Q: What chemical problem does this site on the actinomycete 4'-phosphopantetheinyl transferase domain-containing protein pose?

A: It sets oily and aromatic side chains among charged ones, many of them arginines. A binder has to cover the greasy surface while leaving nearby charges with either partners or water. All structures here are computer models, and every effect on binding is predicted by evaluating them, not measured.

Q: The target sequence is: MTGTPDTVRLWLVPDQQSGPALASLFAVLDPGERLRAEAYRSADDRRRFVVAHGALRCIVARRLGATPEEIRWRHGPHGKPELTGRHTGAEVNLSHSDTVAMVAVSASRRVGVDVQRVLTRLDAIAMAERYFPPEEAGFVRAAADPDSRADRFARLWARKEALVKAYGGRLTQGLRIPLLDGSTGTGEHPDDAWSRDYRVTDVPAPPGYRAAVALSGTEAFRVTLRRWTWPDPSTPR

The starting binder, a 68-residue miniprotein, is: MEKVKNKDLKKDAIRFLKRFGVDESELEKLLNKYFPDVGEDFTRSELIMLFIAVFMEILDKFDNYYRF

The two are predicted to dock like this:
């Protein structure tokens, strides 16, 4: 693992798409995914699912030299989609919050990504004191106003969620791992399966959001971030 | 940002969470603790965070049960 650092590739996926784009993204889903999409009672939730999962398929397919329909998933114990079948040369993760999603692709390292809406009406101090290590609760509490406290909470939350998702652990195991000052470490616990190496970094997110990405192992990595949209359906043919 | 009526969602949340041993009193306690300034209407993201907190409390109860 010496030489050029690994690259994790991120795409920011807005949930707003034209009607034709939404139809196209639905069409790349497999039958199981289509059934899941149709089971949502809210049109907004259905759109968010179709856009996020359709984008995931398109992104991964392009990276692997496949069509979106050729991509096959299996789901881990906690529902994380993992590549299976013929096209398995990547680690992937998906997160969505409110109106945005993020897709992460790593060539070889387990990956977790989280995008988190900053919740300005949340009692961030109460949440941090209940679920975060004392030093992090102090960091949240020390912010000057409620908006800044909510922002600090969202930053820490995104790091912990990204870490948990990289390894498929239980959320409560990740919440207690101190991530305030560390971008890398080992989440060791003597009696826990969470004895794993990691590296975590914050990544850019739209206003009102915080985001983070985590990779397995302690080795440095670079991050690329692009905006993803389906081809404009108004384009002349 | 989408707004959802508190009363309707509280009813659905209570029905769902009773299957996991969380009653209406516990849900109100967590609501008042984590979202004290929210009136009748929650944003979708706020409700998701509330459900996550409820789920974490359920998991914490299971962990404590198995340790005894």
């Amino acid at each position: 693992m010496t030489g050029t650092p690994d690259t994790v590739r991120l795409w920011l996926v807005p949930d707003q798409q034209s009607g034709p784009a939404l139809a196209s993204l639905f069409a790349v889903l497999d039958p199981g995914e289509r059934l899941r999409a149709e089971a949502y009672r809210s049109a907004d939730d259905r759109r968010r699912f179709v856009v996020a999962h359709g984008a995931l398929r398109c992104i991964v397919a392009r990276r692997l030299g496949a069509t979106p329909e050729e991509i096959r998933w299996r789901h881990g114990p906690h529902g994380k989609p993992e590549l299976t079948g013929r096209h398995t040369g990547a680690e992937v993760n998906l997160s969505h919050s409110d109106t945005v999603a993020m897709v992460a692709v790593s060539a070889s390292r387990r990956v977790g990504v989280d995008v988190q809406r900053v919740l300005t009406r949340l009692d961030a101090i109460a949440m941090a004191e209940r679920y975060f290590p004392p030093e992090e609760a102090g960091f949240v509490r020390a912010a000057a106003d409620p908006d800044s406290r909510a922002d600090r909470f969202a930053r820490l939350w995104a790091r912990k969620e990204a870490l948990v998702k990289a390894y498929g652990g239980r959320l409560t195991q990740g919440l207690r791992i101190p991530l305030l000052d560390g971008s890398t470490g080992t989440g060791e616990h003597p009696d826990d399966a969470w004895s794993r190496d990691y590296r975590v970094t914050d990544v850019p997110a739209p206003p009102g959001y915080r985001a983070a990405v985590a990779l397995s192992g302690t080795e440095a990595f670079r991050v690329t971030l692009r905006r993803w949209t389906w081809p404009d359906p108004s384009t002349p043919r | 940002m989408e707004k959802v009526k508190n009363k309707d969602l509280k009813k659905d949340a209570i029905r769902f969470l009773k299957r996991f041993g969380v009653d209406e009193s516990e849900l109100e306690k967590l609501l008042n603790k984590y979202f004290p300034d929210v009136g009748e209407d929650f944003t979708r993201s706020e409700l998701i965070m509330l459900f996550i907190a409820v789920f974490m409390e359920i998991l914490d109860k299971f962990d404590n049960y198995y340790r005894f």

Each round edits the reference, meaning the best design so far. What happens with V38S, where the binder's loop valine rests against the target's R121?

A: Predicted binding is essentially unchanged, so the reference stays. S38 makes a hydrogen bond to R121 involving the backbone, which may offset the lost packing.

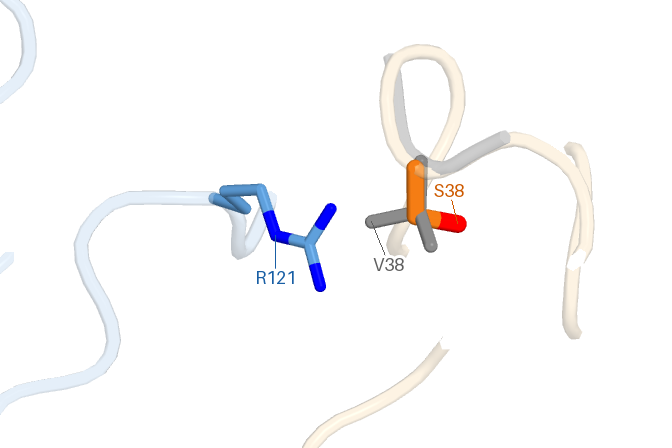
V38S beside target R121, with the old side chain gray, the new one orange and target residues blue. Only one of the repeated predictions is pictured each time, with dashes for its possible hydrogen bonds; the text counts only contacts that most of the models share.

Q: Binder Y34, in helix 2, lies against target A126 and M127 and shares a backbone-to-backbone hydrogen bond with D123. What does Y34D do?

A: It is predicted to destabilize the complex greatly and is dropped. No reliable binding arrangement emerges. A short, charged aspartate is probably a poor substitute for a ring covering nonpolar surface.

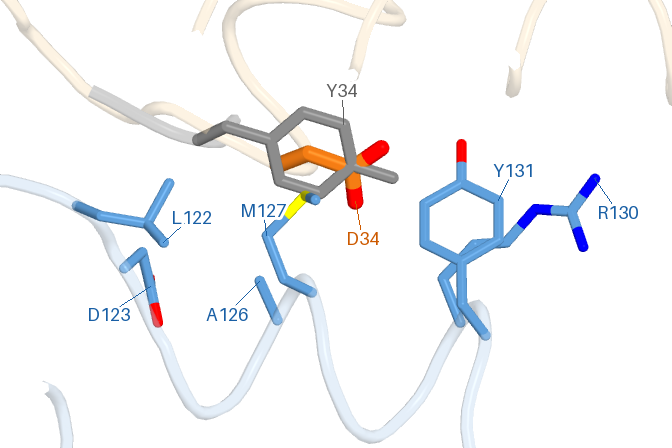
Y34D laid onto the earlier pose, with target D123, A126 and M127.

Q: In helix 3, binder M49 nestles among target L119, M127 and W157. How does M49Y fare?

A: Predicted binding is sharply reduced, and the binder's placement becomes uncertain. The rigid, hydroxyl-tipped ring may not fit where flexible methionine does. M49 stays.

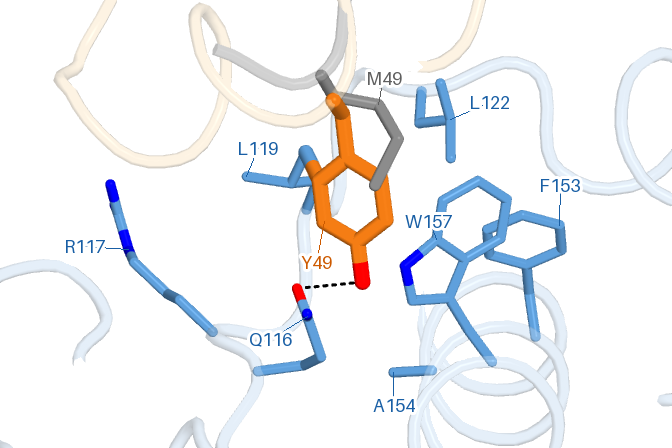
M49Y with target L119, L122, F153 and W157.

Q: And M49S, at that same hydrophobic patch?

A: This too is predicted to impair binding severely, with no dependable pose, and is discarded. Serine probably leaves the patch unfilled. Together, the two variants suggest a need for both nonpolar bulk and the right shape.

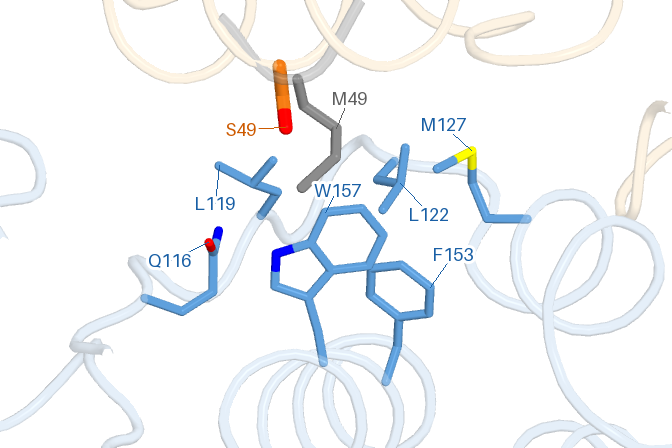
M49S laid onto the earlier pose, with target L119, M127 and W157.

Q: The binder's loop residue F35 leans on target R121 and L122. What about F35T?

A: Predicted binding falls steeply, so F35 remains. The variant cannot be placed with confidence. Threonine likely lacks the reach and broad face to cover the leucine and the arginine's hydrocarbon stem.

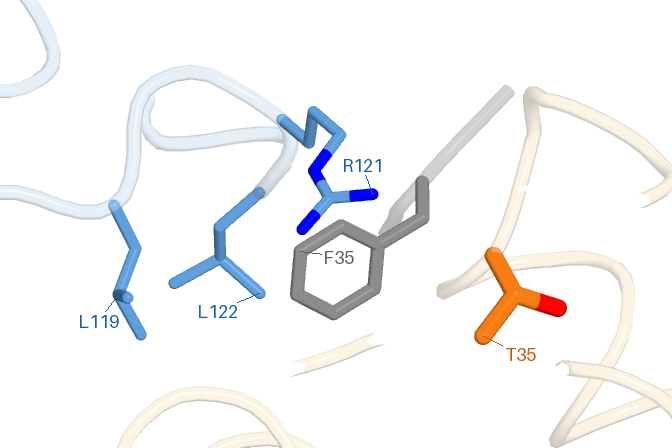
F35T with target L119, R121 and L122.

Q: Binder D41, also in the loop, has a backbone hydrogen bond with target R121. What follows from D41N?

A: It is predicted to destabilize the complex strongly and is set aside. The pose is uncertain, and the contacts do not explain why, since asparagine could make the same backbone bond. The negative charge may help shape the loop or complement nearby arginines.

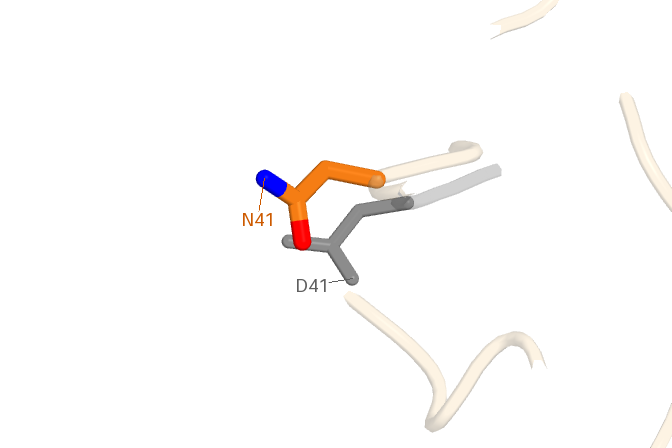
D41N laid onto the earlier pose, with no target residue close enough to draw.

Q: Binder E57, on helix 3, forms a salt bridge with target R130 and a hydrogen bond with Y131. How does E57Q compare?

A: Predicted binding is reduced, and the reference keeps E57. No trustworthy pose is found. Glutamine can still hydrogen-bond but cannot form a salt bridge, so the charge probably matters.

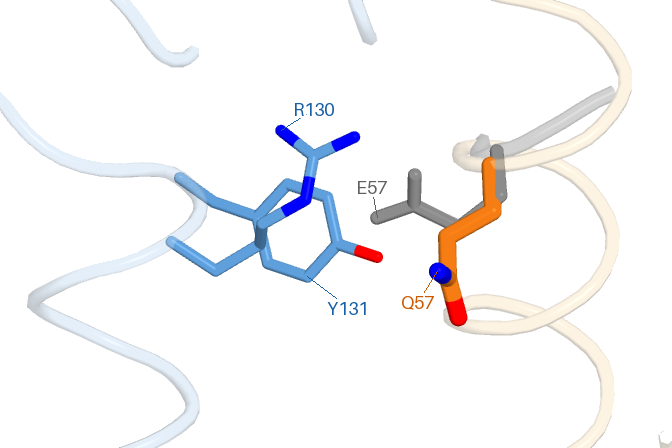
E57Q with target R130 and Y131.

Q: On the same helix, binder M56 touches target Y131, W157 and L175. What does M56L bring?

A: It is predicted to stabilize the complex and becomes the reference. L56 keeps Y131 and L175 but leaves W157, and binder E46 stops packing against R121. Contacts alone do not explain the gain. Leucine favors helices and has less flexibility to lose on binding, which may help.

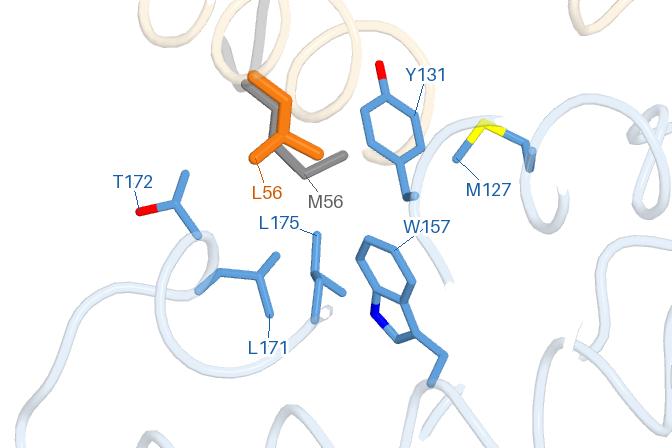
M56L with target Y131, W157 and L175.

Q: Returning to the binder valine against target R121, what about V38A?

A: Predicted binding is about the same, and the edit is not kept. A38 only grazes R121. With serine also tolerated, valine's packing seems to contribute little.

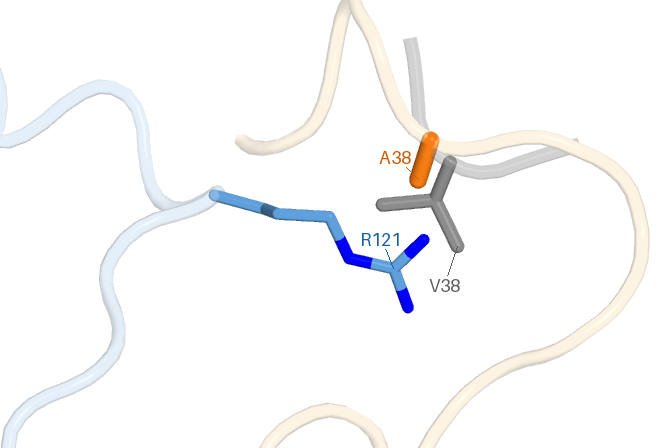
V38A beside target R121.

Q: Binder A13, in helix 1, has no lasting contact with the target. What does A13R do?

A: It leaves predicted binding effectively unchanged, so A13 stays. R13 finds no steady partner either, which probably explains the indifference, although binder K33 now rests on target A126.

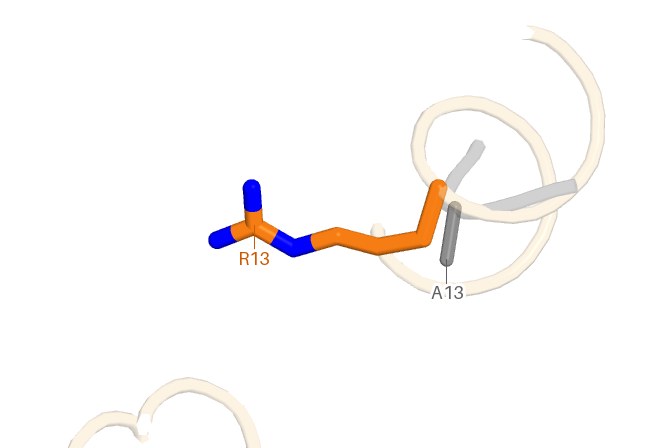
A13R, with no target residue close enough to draw.

Q: In the reference, binder K33 in helix 2 just brushes target D123 and A126. What happens with K33G?

A: It is predicted to impair binding and is rejected. G33 brushes the same residues and binder A53 gains contact with target M127, so the contacts offer no clear cause. Glycine may loosen the helix that carries Y34.

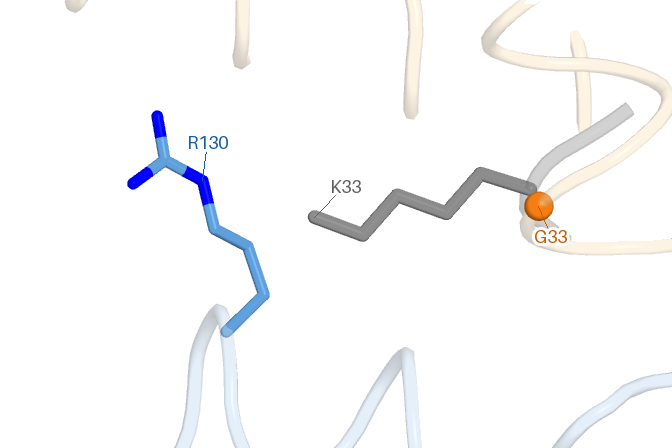
K33G near target R130.

Q: Binder D60, in the loop after helix 3, forms a salt bridge with target R130. How does D60P fare?

A: Predicted binding is improved, and this becomes the reference. P60 has no steady target contact, and the binder shifts. Its E57 now packs against R130 and Y131, while its K33 approaches the like-charged R130. Binder F35 loses contact with R121, and L56 with L175. Proline may restrict the backbone in a way that suits this new seating.

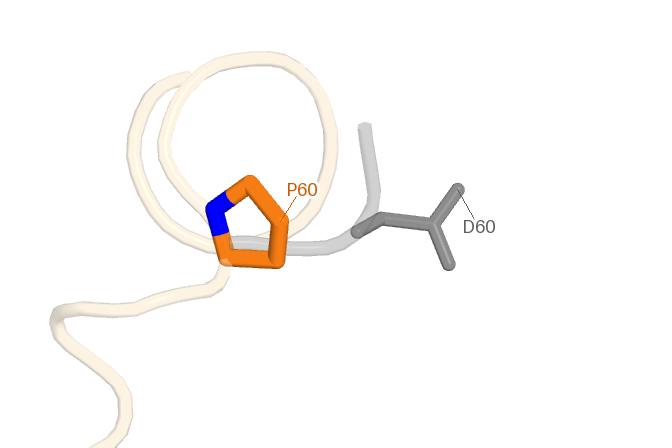
D60P, with the old binder laid onto the new pose and no target residue close enough to draw.

Q: Binder I52, in helix 3, sits against target W157. What about I52M?

A: It is predicted to destabilize the complex, so I52 stays. M52 still meets W157, and binder L56 gains T172 and L175, but E57 loses its packing on R130 and D63 its packing on T172. The longer, more flexible side chain may disturb how the helix sits.

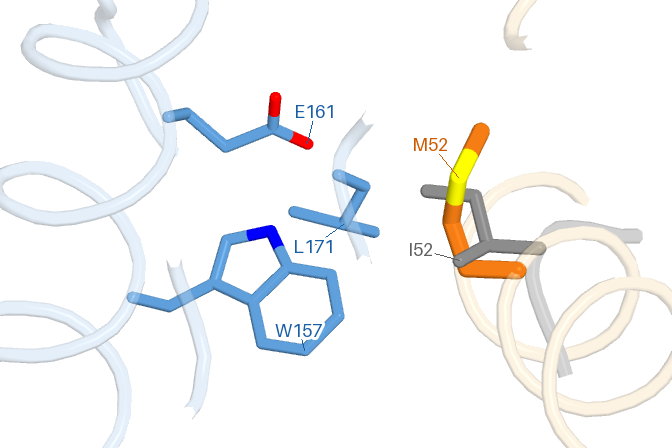
I52M with target W157, E161 and L171.

Q: Binder R44, early in helix 3, lies against target D45 and forms a salt bridge with it. What does R44S do?

A: It is predicted to improve binding and joins the reference. S44 hardly reaches D45, but the binder's tail gains contacts: D63 forms a salt bridge with target R170, R67 packs against E161, and F68 against H96. The smaller residue may let the tail settle. It may also relieve repulsion from target R48, which lies near R44 in the starting model.

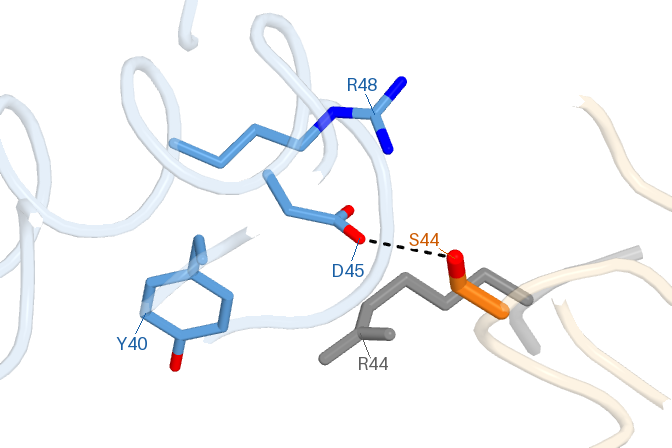
R44S with target Y40, D45 and R48.

Q: Binder Y34 still covers target A126 and M127, with its backbone bonded to D123. What about Y34F?

A: Predicted binding is reduced, and the tyrosine is retained. F34 keeps those contacts and adds R130 and Y131, but binder E57 loses its packing on R130, and R67 its packing on E161 and L171. Without the hydroxyl, the ring may settle differently and disturb other contacts, though no hydrogen bond from that hydroxyl to the target is evident.

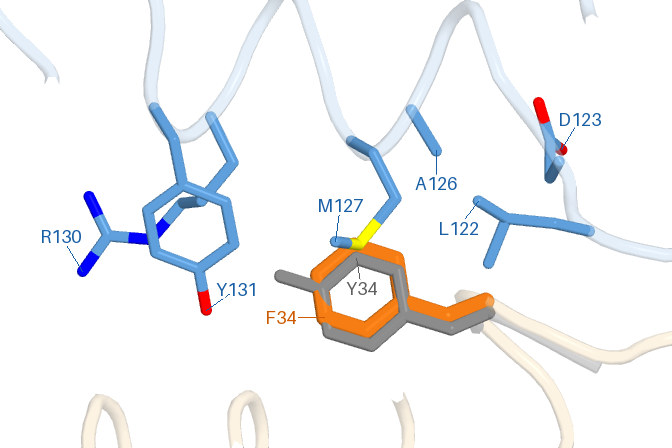
Y34F with target D123, A126, M127, R130 and Y131.

Q: Which design comes out best overall?

A: The one carrying M56L, D60P and R44S. Its predicted binding is greatly improved over the start, and its interface is modelled with confidence. Its sequence is: MEKVKNKDLKKDAIRFLKRFGVDESELEKLLNKYFPDVGEDFTSSELIMLFIAVFLEILPKFDNYYRF

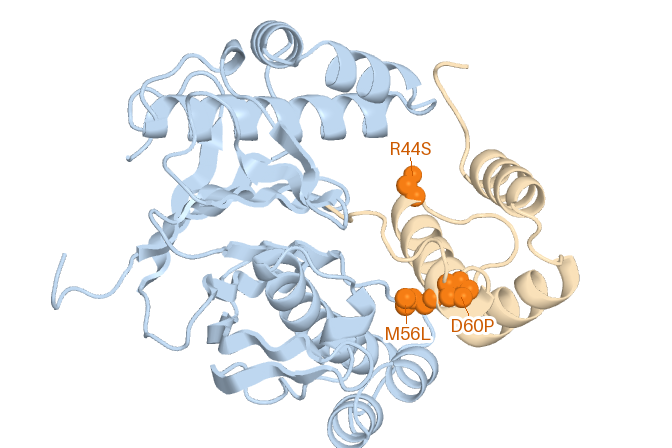
The final complex, with the target pale blue, the binder pale orange and side chains that differ from the start as orange spheres.

Q: What does this target want from a binder?

A: The predictions favor a closely fitted hydrophobic core: binder M49 against target L119, M127 and W157, I52 against W157, and L56 against Y131. Beside it they favor aromatic rings, with tyrosine at 34 over A126 and M127 and phenylalanine at 35 on L122. They also favor acids at binder positions 41 and 57, near target R121 and R130, over the matching amides.

Not every salt bridge earns its place, since serine at 44 and proline at 60 each give one up and improve predicted binding. Binder positions 13 and 38 tolerate the substitutions tried. In the final model, the binder's Y66 and F68 lie around target P81 while D63 and R67 pair with R170 and E161, though no edit tests these directly.

The predictions argue against small polar residues at binder positions 34, 35 and 49, tyrosine at 49 and glycine at 33. They also disfavor phenylalanine at 34 and methionine at 52, mild-looking swaps that keep their local contacts but cost others elsewhere.